# A nanobody against a bacterial BolA protein, step by step

We began with a nanobody that sat with all three CDR loops against a largely helical patch of its target, a bacterial BolA family transcriptional regulator. Nothing was measured at the bench: every structure and every effect on binding was a model's prediction.

The target: MMLSLEDVEKKVLARFPGGQVSVKDMTGGGDHLEITVVSELFEGVNRIGRHRMVYEALGTAVGAEIHAAKLVTRAPGEL

The starting nanobody: EVQLVESGGGLVQPGGSLRLSCAASDYTSSFFAVGWYRQAPGKGREFVAAIYSDGETDYADSVKGRFTISRDNSKNTVYLQMNSLRAEDTAVYYCAAYRLNPKFRSYWGQGTQVTVSS

Computed backbone of the complex, before any changes:
């Protein structure tokens, strides 16, 4: 099953309502992605927790359609 | 399979110091993060400190200025130096390590008891 960048954005945004999500294909192959998430839900959450939240949102795509993800996770005040 | 072994716990008086060690069976620099958590009797497990692959560190507010996390990659070991210990620091301390790709994975040690008592 192929997963578009838009599909990835939708999956992540569903977990972070009101947030901002962007996805870039790092290699052109569709399976090495850079995912940027800005969300109020990250306030008071360390990097381990933020990364866990994003990986949970990606679900079974991680290790299947997505081989590697580079995450940028920010609270709104950190911009 | 990654294995983590904690050591260095014990009984200490208030104001005293202990250094915990977390020895890994794999290279510590290969983890996204290595952290310490603690669990006091009747309470949930809480975050204490973490060191990330880029060398940055995080601390719970309750331990800032008293605890220092560090890493010695030549020994595949992460340390938690605990100074100015208080009774509320009494807990089982757990080491955890995290990998991200391809999946988010966590690995846990068995825990080491720290008791702060006069």
């Amino acid at each position: 099953m192929m997963l578009s960048l838009e599909d990835v954005e939708k999956k992540v945004l569903a977990r972070f309502p009101g947030g901002q999500v962007s996805v870039k294909d790092m290699t052109g192959g569709g399976d090495h992605l850079e995912i940027t998430v800005v969300s109020e839900l990250f306030e008071g959450v360390n990097r381990i927790g933020r990364h866990r939240m994003v990986y949970e949102a990606l679900g079974t795509a991680v290790g299947a359609e997505i081989h590697a993800a580079k995450l940028v996770t920010r609270a709104p005040g950190e911009l | 399979e990654v294995q983590l072994v904690e050591s260095g716990g014990g009984l200490v008086q208030p104001g005293g110091s202990l250094r915990l060690s977390c020895a890994a069976s794999d290279y510590t620099s290969s983890f996204f993060a290595v952290g310490w958590y603690r669990q006091a009797p009747g309470k949930g497990r809480e975050f204490v400190a973490a060191i990330y692959s880029d060398g940055e560190t995080d601390y719970a507010d309750s331990v800032k200025g008293r605890f220092t996390i560090s890493r010695d990659n030549s020994k595949n070991t992460v340390y938690l130096q605990m100074n100015s210990l208080r009774a509320e620091d009494t807990a089982v301390y757990y080491c955890a390590a995290y990998r991200l790709n391809p999946k988010f994975r966590s690995y846990w040690g068995q825990g080491t008891q720290v008791t702060v008592s006069s």

Numbering runs sequentially along each chain, without an antibody scheme. In CDR1, Phe32 lay against the target's Arg47, Ile48 and His51, and Ala33 against Ile48. In CDR2, Tyr52 touched target Arg47 and Ile48, while Asp54 and Glu56 formed salt bridges with that arginine.

CDR3 supplied the rest. Its Tyr98 met target Ile48, its Leu100, Asn101 and Phe104 gathered around target Tyr55, and its Lys103 reached target Val62 and Gly63. Each step mutated the best design so far, which we will call the template.

## 1. Tyr98→Met and Asn101→Trp

Against the starting template, Tyr98→Met with Asn101→Trp was computed to be negative for binding. Tyr98 had rested on target Ile48, while Asn101 had hydrogen-bonded to target Tyr55 and the Ala69 backbone. The variant could not be placed reliably, but tryptophan may have been too bulky for the asparagine's niche.

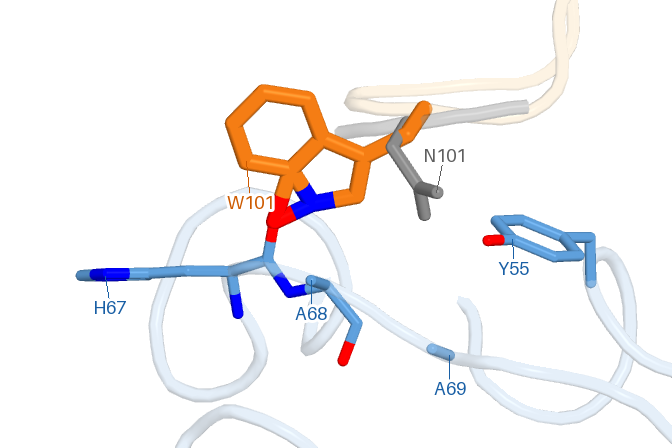
Asn101→Trp, with the old side chain gray, the new one orange, and target Tyr55, His67, Ala68 and Ala69 blue. In every panel, a dashed line is a polar contact in that particular model; only those that persist from model to model count as bonds in the text.

## 2. Asn101→Leu and Phe104→Asn

There was reason to expect that Asn101→Leu with Phe104→Asn made binding much weaker. Phe104 had covered the target's His51, Arg52 and Tyr55. No trustworthy pose emerged, though the chemistry suggested a double cost: leucine cannot make side-chain hydrogen bonds, and asparagine offers little of a ring's packing surface.

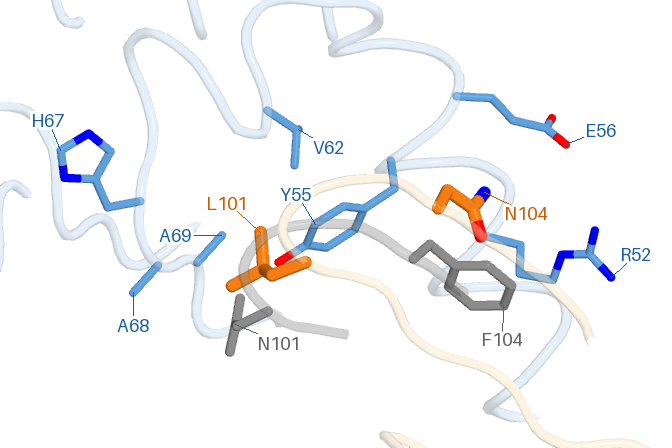
Asn101→Leu and Phe104→Asn, with target residues including Arg52, Tyr55 and Ala69.

## 3. Phe32→Trp and Phe104→Ala

The binder with Phe32→Trp and Phe104→Ala was predicted to underperform the template. Trp32 kept target Ile48 and His51 but left Arg47, and Ala104 found no lasting partner. The binder's Leu100 and Asn101 also lost contacts with target Tyr55. Gains elsewhere, including a hydrogen bond from binder Asp58 to the target's Arg47 backbone, apparently did not compensate.

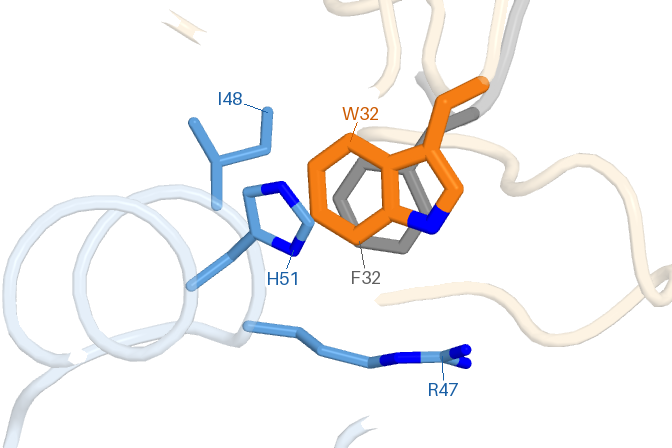
Phe32→Trp beside target Arg47, Ile48 and His51.

## 4. Phe32→Tyr and Tyr52→Trp

With Phe32→Tyr and Tyr52→Trp, the binder's predicted grip was far worse. Both original rings had leaned on target Arg47 and Ile48. Enlarging them together may have crowded that shared surface, although the modelled complex was too uncertain to show it.

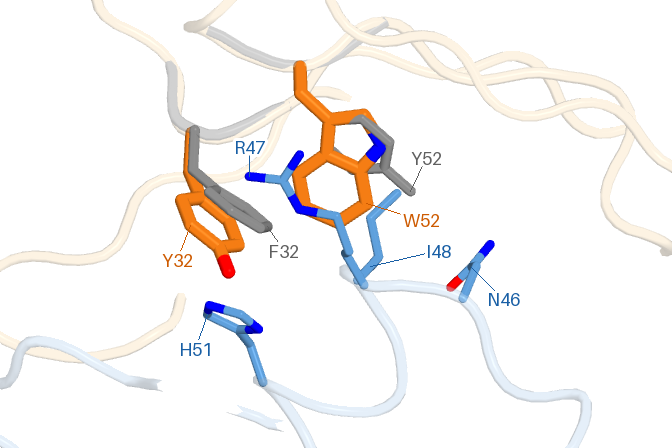
Phe32→Tyr and Tyr52→Trp laid onto the template's pose, near target Asn46, Arg47, Ile48 and His51.

## 5. Pro102→Leu and Phe104→Tyr

Pro102→Leu with Phe104→Tyr came out negative for computed binding relative to the template. Pro102 had only grazed the target, around Val62 and Gly63, and the variant's position was unresolved. Losing proline might have loosened the loop, or the new hydroxyl might have fitted poorly where Phe104 had met the target helix.

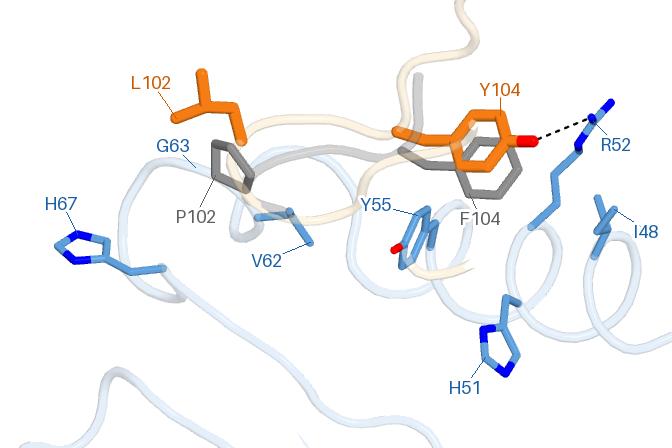
Pro102→Leu and Phe104→Tyr, with target residues including His51, Arg52, Tyr55 and Gly63.

## 6. Asn101→Phe and Pro102→Asp

Asn101→Phe with Pro102→Asp was expected to weaken binding. Phenylalanine could not reproduce the asparagine's side-chain hydrogen bonds to target Tyr55 and Ala69, and aspartate brought a charge near mostly uncharged target residues. Without a dependable pose, either remained a possible cause.

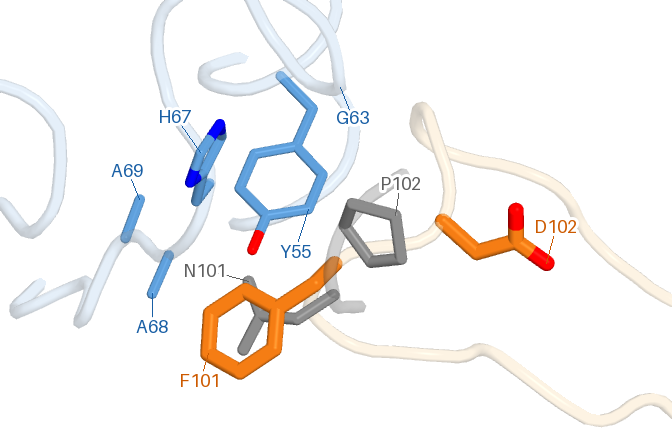
Asn101→Phe and Pro102→Asp near target Tyr55, Gly63, His67, Ala68 and Ala69.

## 7. Tyr52→Trp and Pro102→Thr

The binder carrying Tyr52→Trp and Pro102→Thr fell far below the template in predicted binding. As in step 4, a tryptophan at binder position 52 came with no convincing placement. That suggested limited room against target Arg47 and Ile48, though this mutation was never tried alone.

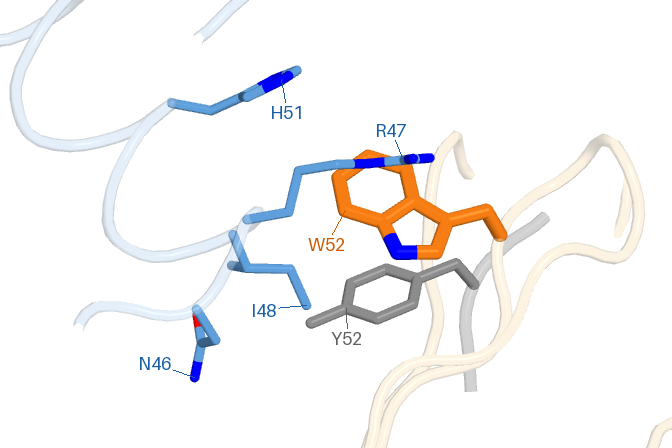
Tyr52→Trp beside target Asn46, Arg47, Ile48 and His51.

## 8. Asn101→Tyr and Phe104→Asp

With Asn101→Tyr and Phe104→Asp, the modelled hold on the target was much poorer. We might imagine aspartate pairing with target Arg52, but no reliable structure supported that. More plausibly, the binder gave up aromatic packing on the helix while forcing a large ring into a small residue's place.

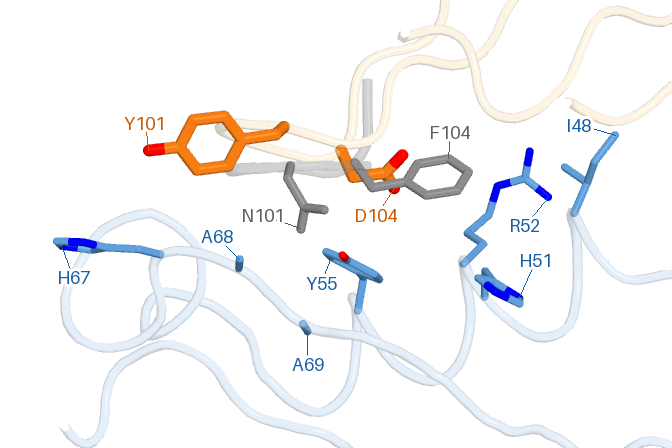
Asn101→Tyr and Phe104→Asp overlaid on the template's pose, with target residues including His51, Arg52, Tyr55 and Ala69.

## 9. Tyr98→Phe and Asn101→Gly

Computed against the template, Tyr98→Phe with Asn101→Gly was positive for binding. Phe98 still rested on target Ile48, so that contact needed no hydroxyl. Gly101 gave up the asparagine's contacts but hydrogen-bonded to target Tyr55 through its backbone, as binder Leu100 had previously done. Leu100 now reached target Leu71, while binder Phe32 slipped off target Arg47.

Glycine's small size and flexibility may have let the loop settle better, but the credit belonged to the pair. Both mutations entered the template.

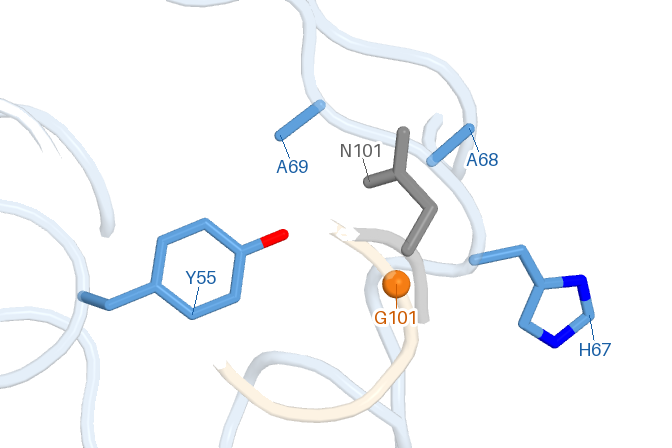
Asn101→Gly beside target Tyr55, His67, Ala68 and Ala69.

## 10. Tyr52→Asp and Asp54→Phe

We had reason to expect much weaker binding from Tyr52→Asp with Asp54→Phe. In effect, a ring and an acid traded places, removing the tyrosine that lay on target Arg47 and Ile48 and an aspartate that paired with the arginine. The resulting pose was uncertain, but the arrangement of these groups appeared to matter.

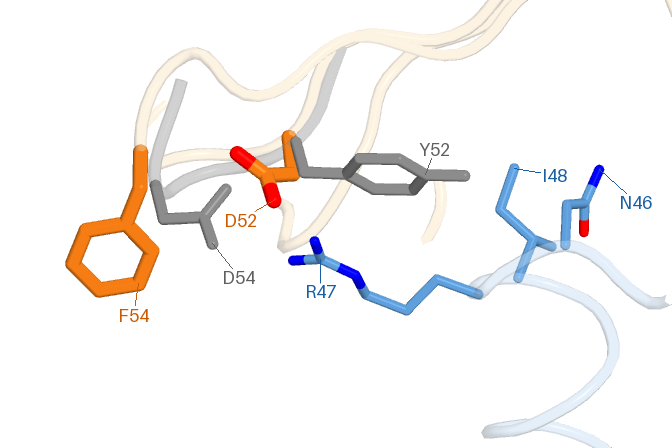
Tyr52→Asp and Asp54→Phe laid onto the template's pose, near target Asn46, Arg47 and Ile48.

## 11. Phe98→Ile and Leu100→Tyr

The binder with Phe98→Ile and Leu100→Tyr was predicted to trail the template by a wide margin. Ile98 still touched target Ile48. Tyr100 kept target Tyr55 and exchanged Leu71 for His51, while binder Phe32 regained target Arg47. These modest shifts did not explain so large a drop.

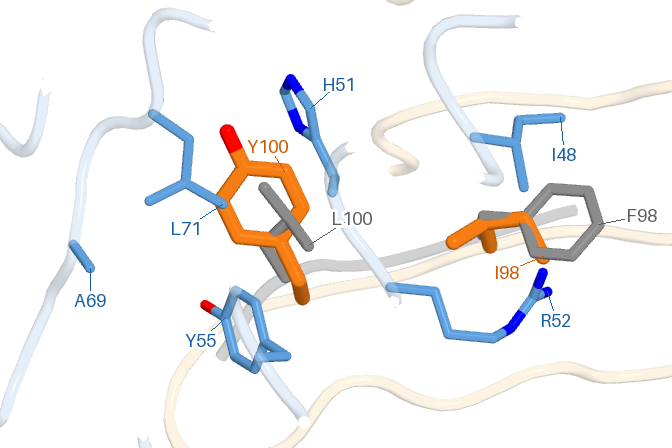
Phe98→Ile and Leu100→Tyr, with target residues including Ile48, His51, Tyr55 and Leu71.

## 12. Thr28→Ile and Leu100→Glu

With Thr28→Ile and Leu100→Glu, the binder was predicted to grip the target better. Glu100 left target Leu71 but stayed against Tyr55 and hydrogen-bonded to His51. Glutamate can serve both roles, with a carbon stem for packing and a carboxylate tip to accept hydrogen bonds. Binder Phe32 regained target Arg47 and binder Phe104 reached target Ile48, though Gly101 lost its bond to target Tyr55.

Binder position 28 made no persistent contact before or after, so the visible changes centred on the glutamate, but neither mutation was isolated. Both were carried forward.

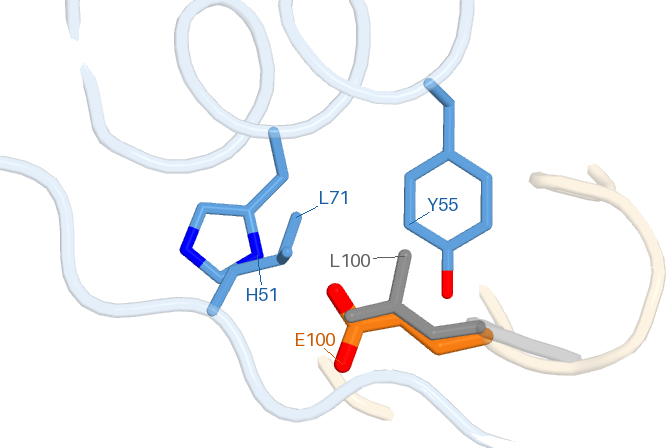
Leu100→Glu beside target His51, Tyr55 and Leu71.

## 13. Glu100→Met and Pro102→Trp

Compared with this new template, Glu100→Met with Pro102→Trp was computed as negative for binding. Met100 lay against target His51, Tyr55 and Leu71 without the hydrogen bond, and Trp102 only brushed target Gly63, where proline had rested. The previous step's shifts at binder Phe32, Gly101 and Phe104 were reversed. This fitted the idea that the target's His51 favored a polar partner.

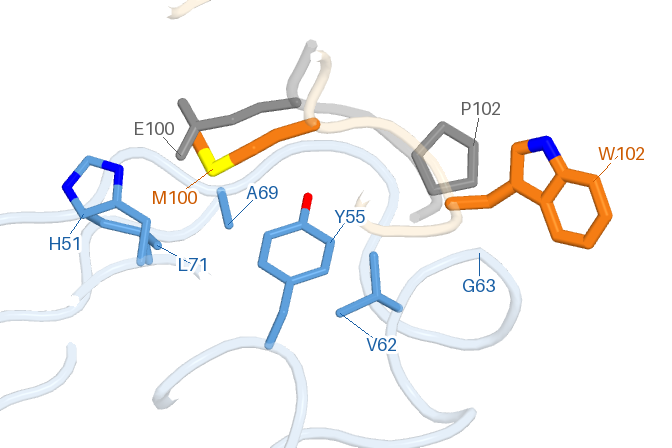
Glu100→Met and Pro102→Trp, with target residues including His51, Tyr55, Gly63 and Leu71.

## 14. Glu56→Trp and Phe104→Asn

Glu56→Trp with Phe104→Asn was expected to make binding far weaker. Trp56 replaced a salt bridge to target Arg47 with simple packing. Asn104 hardly reached the target, whereas phenylalanine had spanned its Ile48, His51, Arg52 and Tyr55. New contacts from binder Asp58 and Glu100 seemed unable to offset those losses.

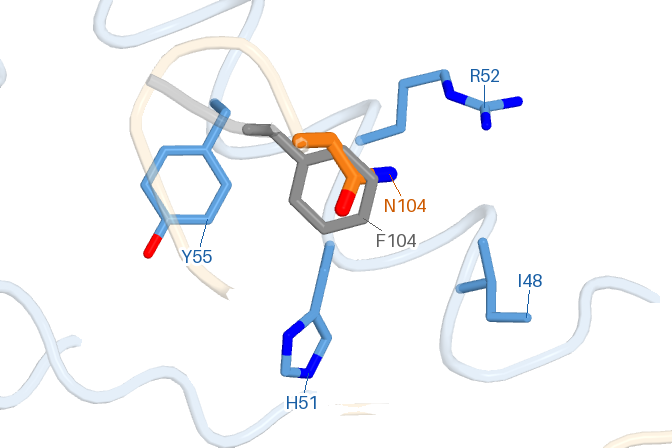
Phe104→Asn beside target Ile48, His51, Arg52 and Tyr55.

## 15. Phe98→Asp and Pro102→Gln

The binder with Phe98→Asp and Pro102→Gln roughly matched the template in predicted binding. Asp98 traded packing on target Ile48 for a salt bridge with Arg52, and Gln102 touched target Gly63 as proline had. One kind of interaction may have paid for the other. The template stayed unchanged.

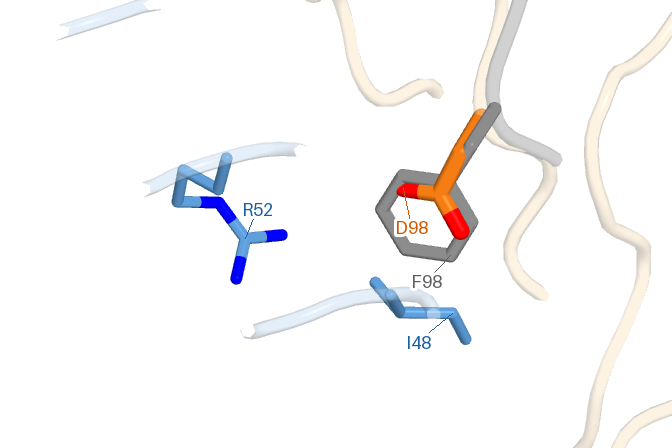
Phe98→Asp with target Ile48 and Arg52.

## 16. Glu56→Asp and Phe104→Thr

With Glu56→Asp and Phe104→Thr, the computed grip was much worse. This time the salt bridge to target Arg47 survived, while Thr104 only skimmed target Arg52 and Tyr55. Read alongside step 14, that pointed toward the missing ring, although a cost from the shorter acid could not be excluded.

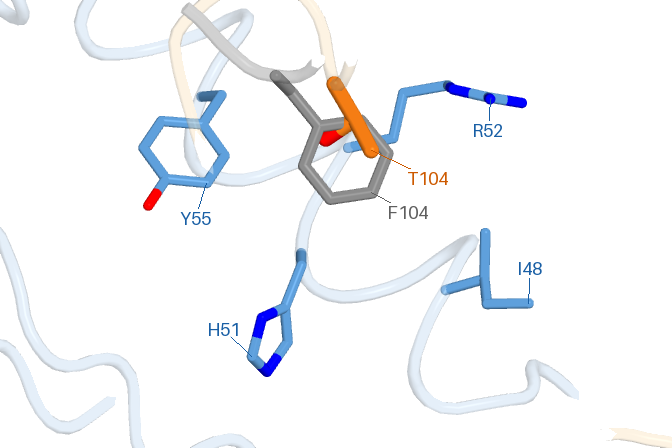
Phe104→Thr beside target Ile48, His51, Arg52 and Tyr55.

## 17. Ala33→Tyr and Pro102→Trp

Set against the template, Ala33→Tyr with Pro102→Trp was strongly negative for computed binding. Ala33 had met target Ile48 with just a methyl side chain, and Pro102 had sat against target Gly63. No clear pose was found, but large rings may have lacked room at either site.

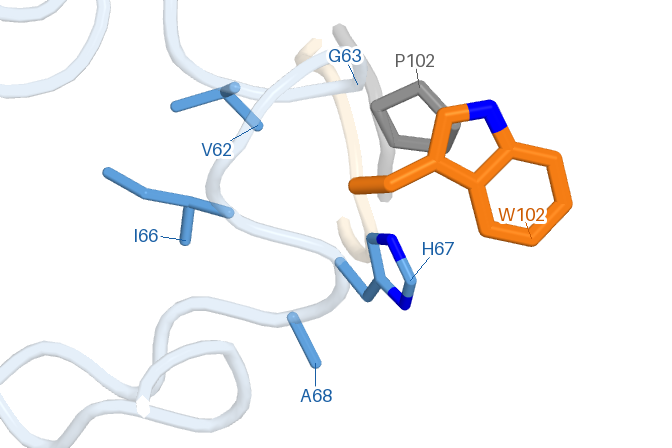
Pro102→Trp near target Val62, Gly63, Ile66, His67 and Ala68.

## 18. Phe32→Tyr and Pro102→Ala

There was reason to expect weaker binding from Phe32→Tyr with Pro102→Ala. Tyr32 kept the ring's packing and added hydrogen bonds to target Arg47 and His51, while Ala102 nearly lost touch with target Gly63. The contacts gave no clear explanation; burying a hydroxyl or freeing the loop might have cost more than the new bonds returned.

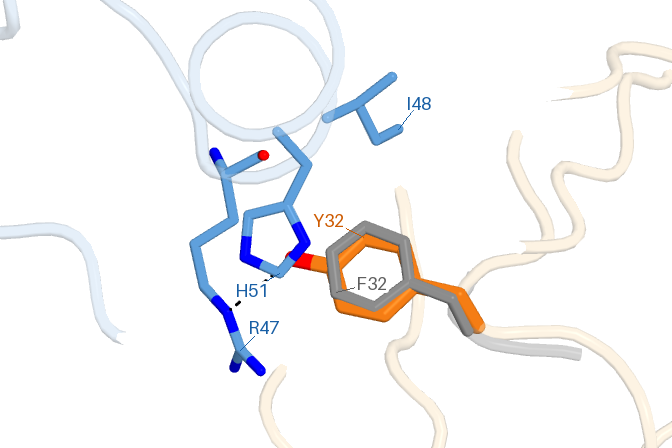
Phe32→Tyr beside target Arg47, Ile48 and His51.

## 19. Tyr52→Asp and Pro102→Tyr

The binder with Tyr52→Asp and Pro102→Tyr was predicted to fall far short of the template. It could not be positioned with confidence. As in step 10, an acid seemed a poor substitute for the ring on target Arg47 and Ile48, though added bulk near target Gly63 may also have contributed.

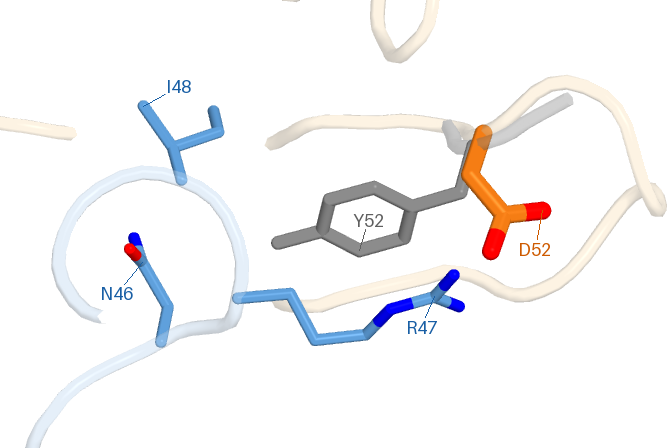
Tyr52→Asp overlaid on the template's pose, near target Asn46, Arg47 and Ile48.

## What this target wants from a binder

The best design came from step 12 and carried Thr28→Ile, Tyr98→Phe, Leu100→Glu and Asn101→Gly. Its predicted binding was far better than the starting nanobody's, with moderate confidence in the modelled interface.

The final nanobody: EVQLVESGGGLVQPGGSLRLSCAASDYISSFFAVGWYRQAPGKGREFVAAIYSDGETDYADSVKGRFTISRDNSKNTVYLQMNSLRAEDTAVYYCAAFREGPKFRSYWGQGTQVTVSS

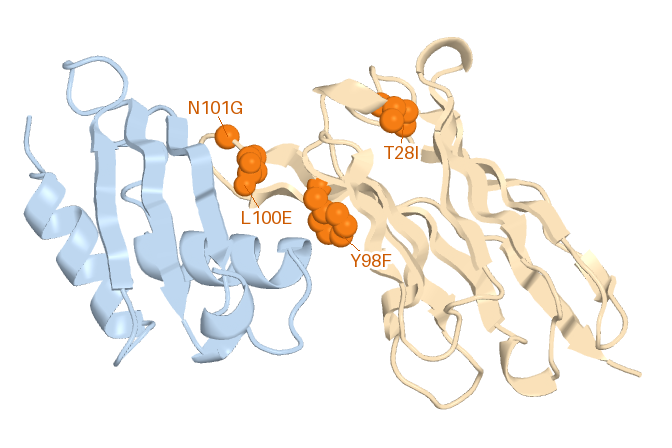
The whole final complex, with the target pale blue, the binder pale orange, and side chains that differ from the start as orange spheres.

Because mutations always came in pairs, lessons about single positions remained inferences. Around the target's Arg47 and Ile48, the predictions favored the binder's rings at Phe32 and Tyr52, a small Ala33, and acids at 54 and 56. Along the target helix they favored binder Phe104: every variant that replaced it fared worse, even with tyrosine.

Elsewhere in CDR3, they favored glutamate at 100, bonded to target His51, and glycine at 101. Position 98 accepted phenylalanine against target Ile48 or aspartate against target Arg52, and position 102 tolerated glutamine in place of proline.

The predictions argued against bulky residues at binder positions 33 and 101, tryptophan or aspartate at 52, large rings at 102, and especially small or polar residues at 104. Added hydrogen bonds alone did not guarantee better predicted binding, and both improvements kept the binder's aromatic rings against the target helix.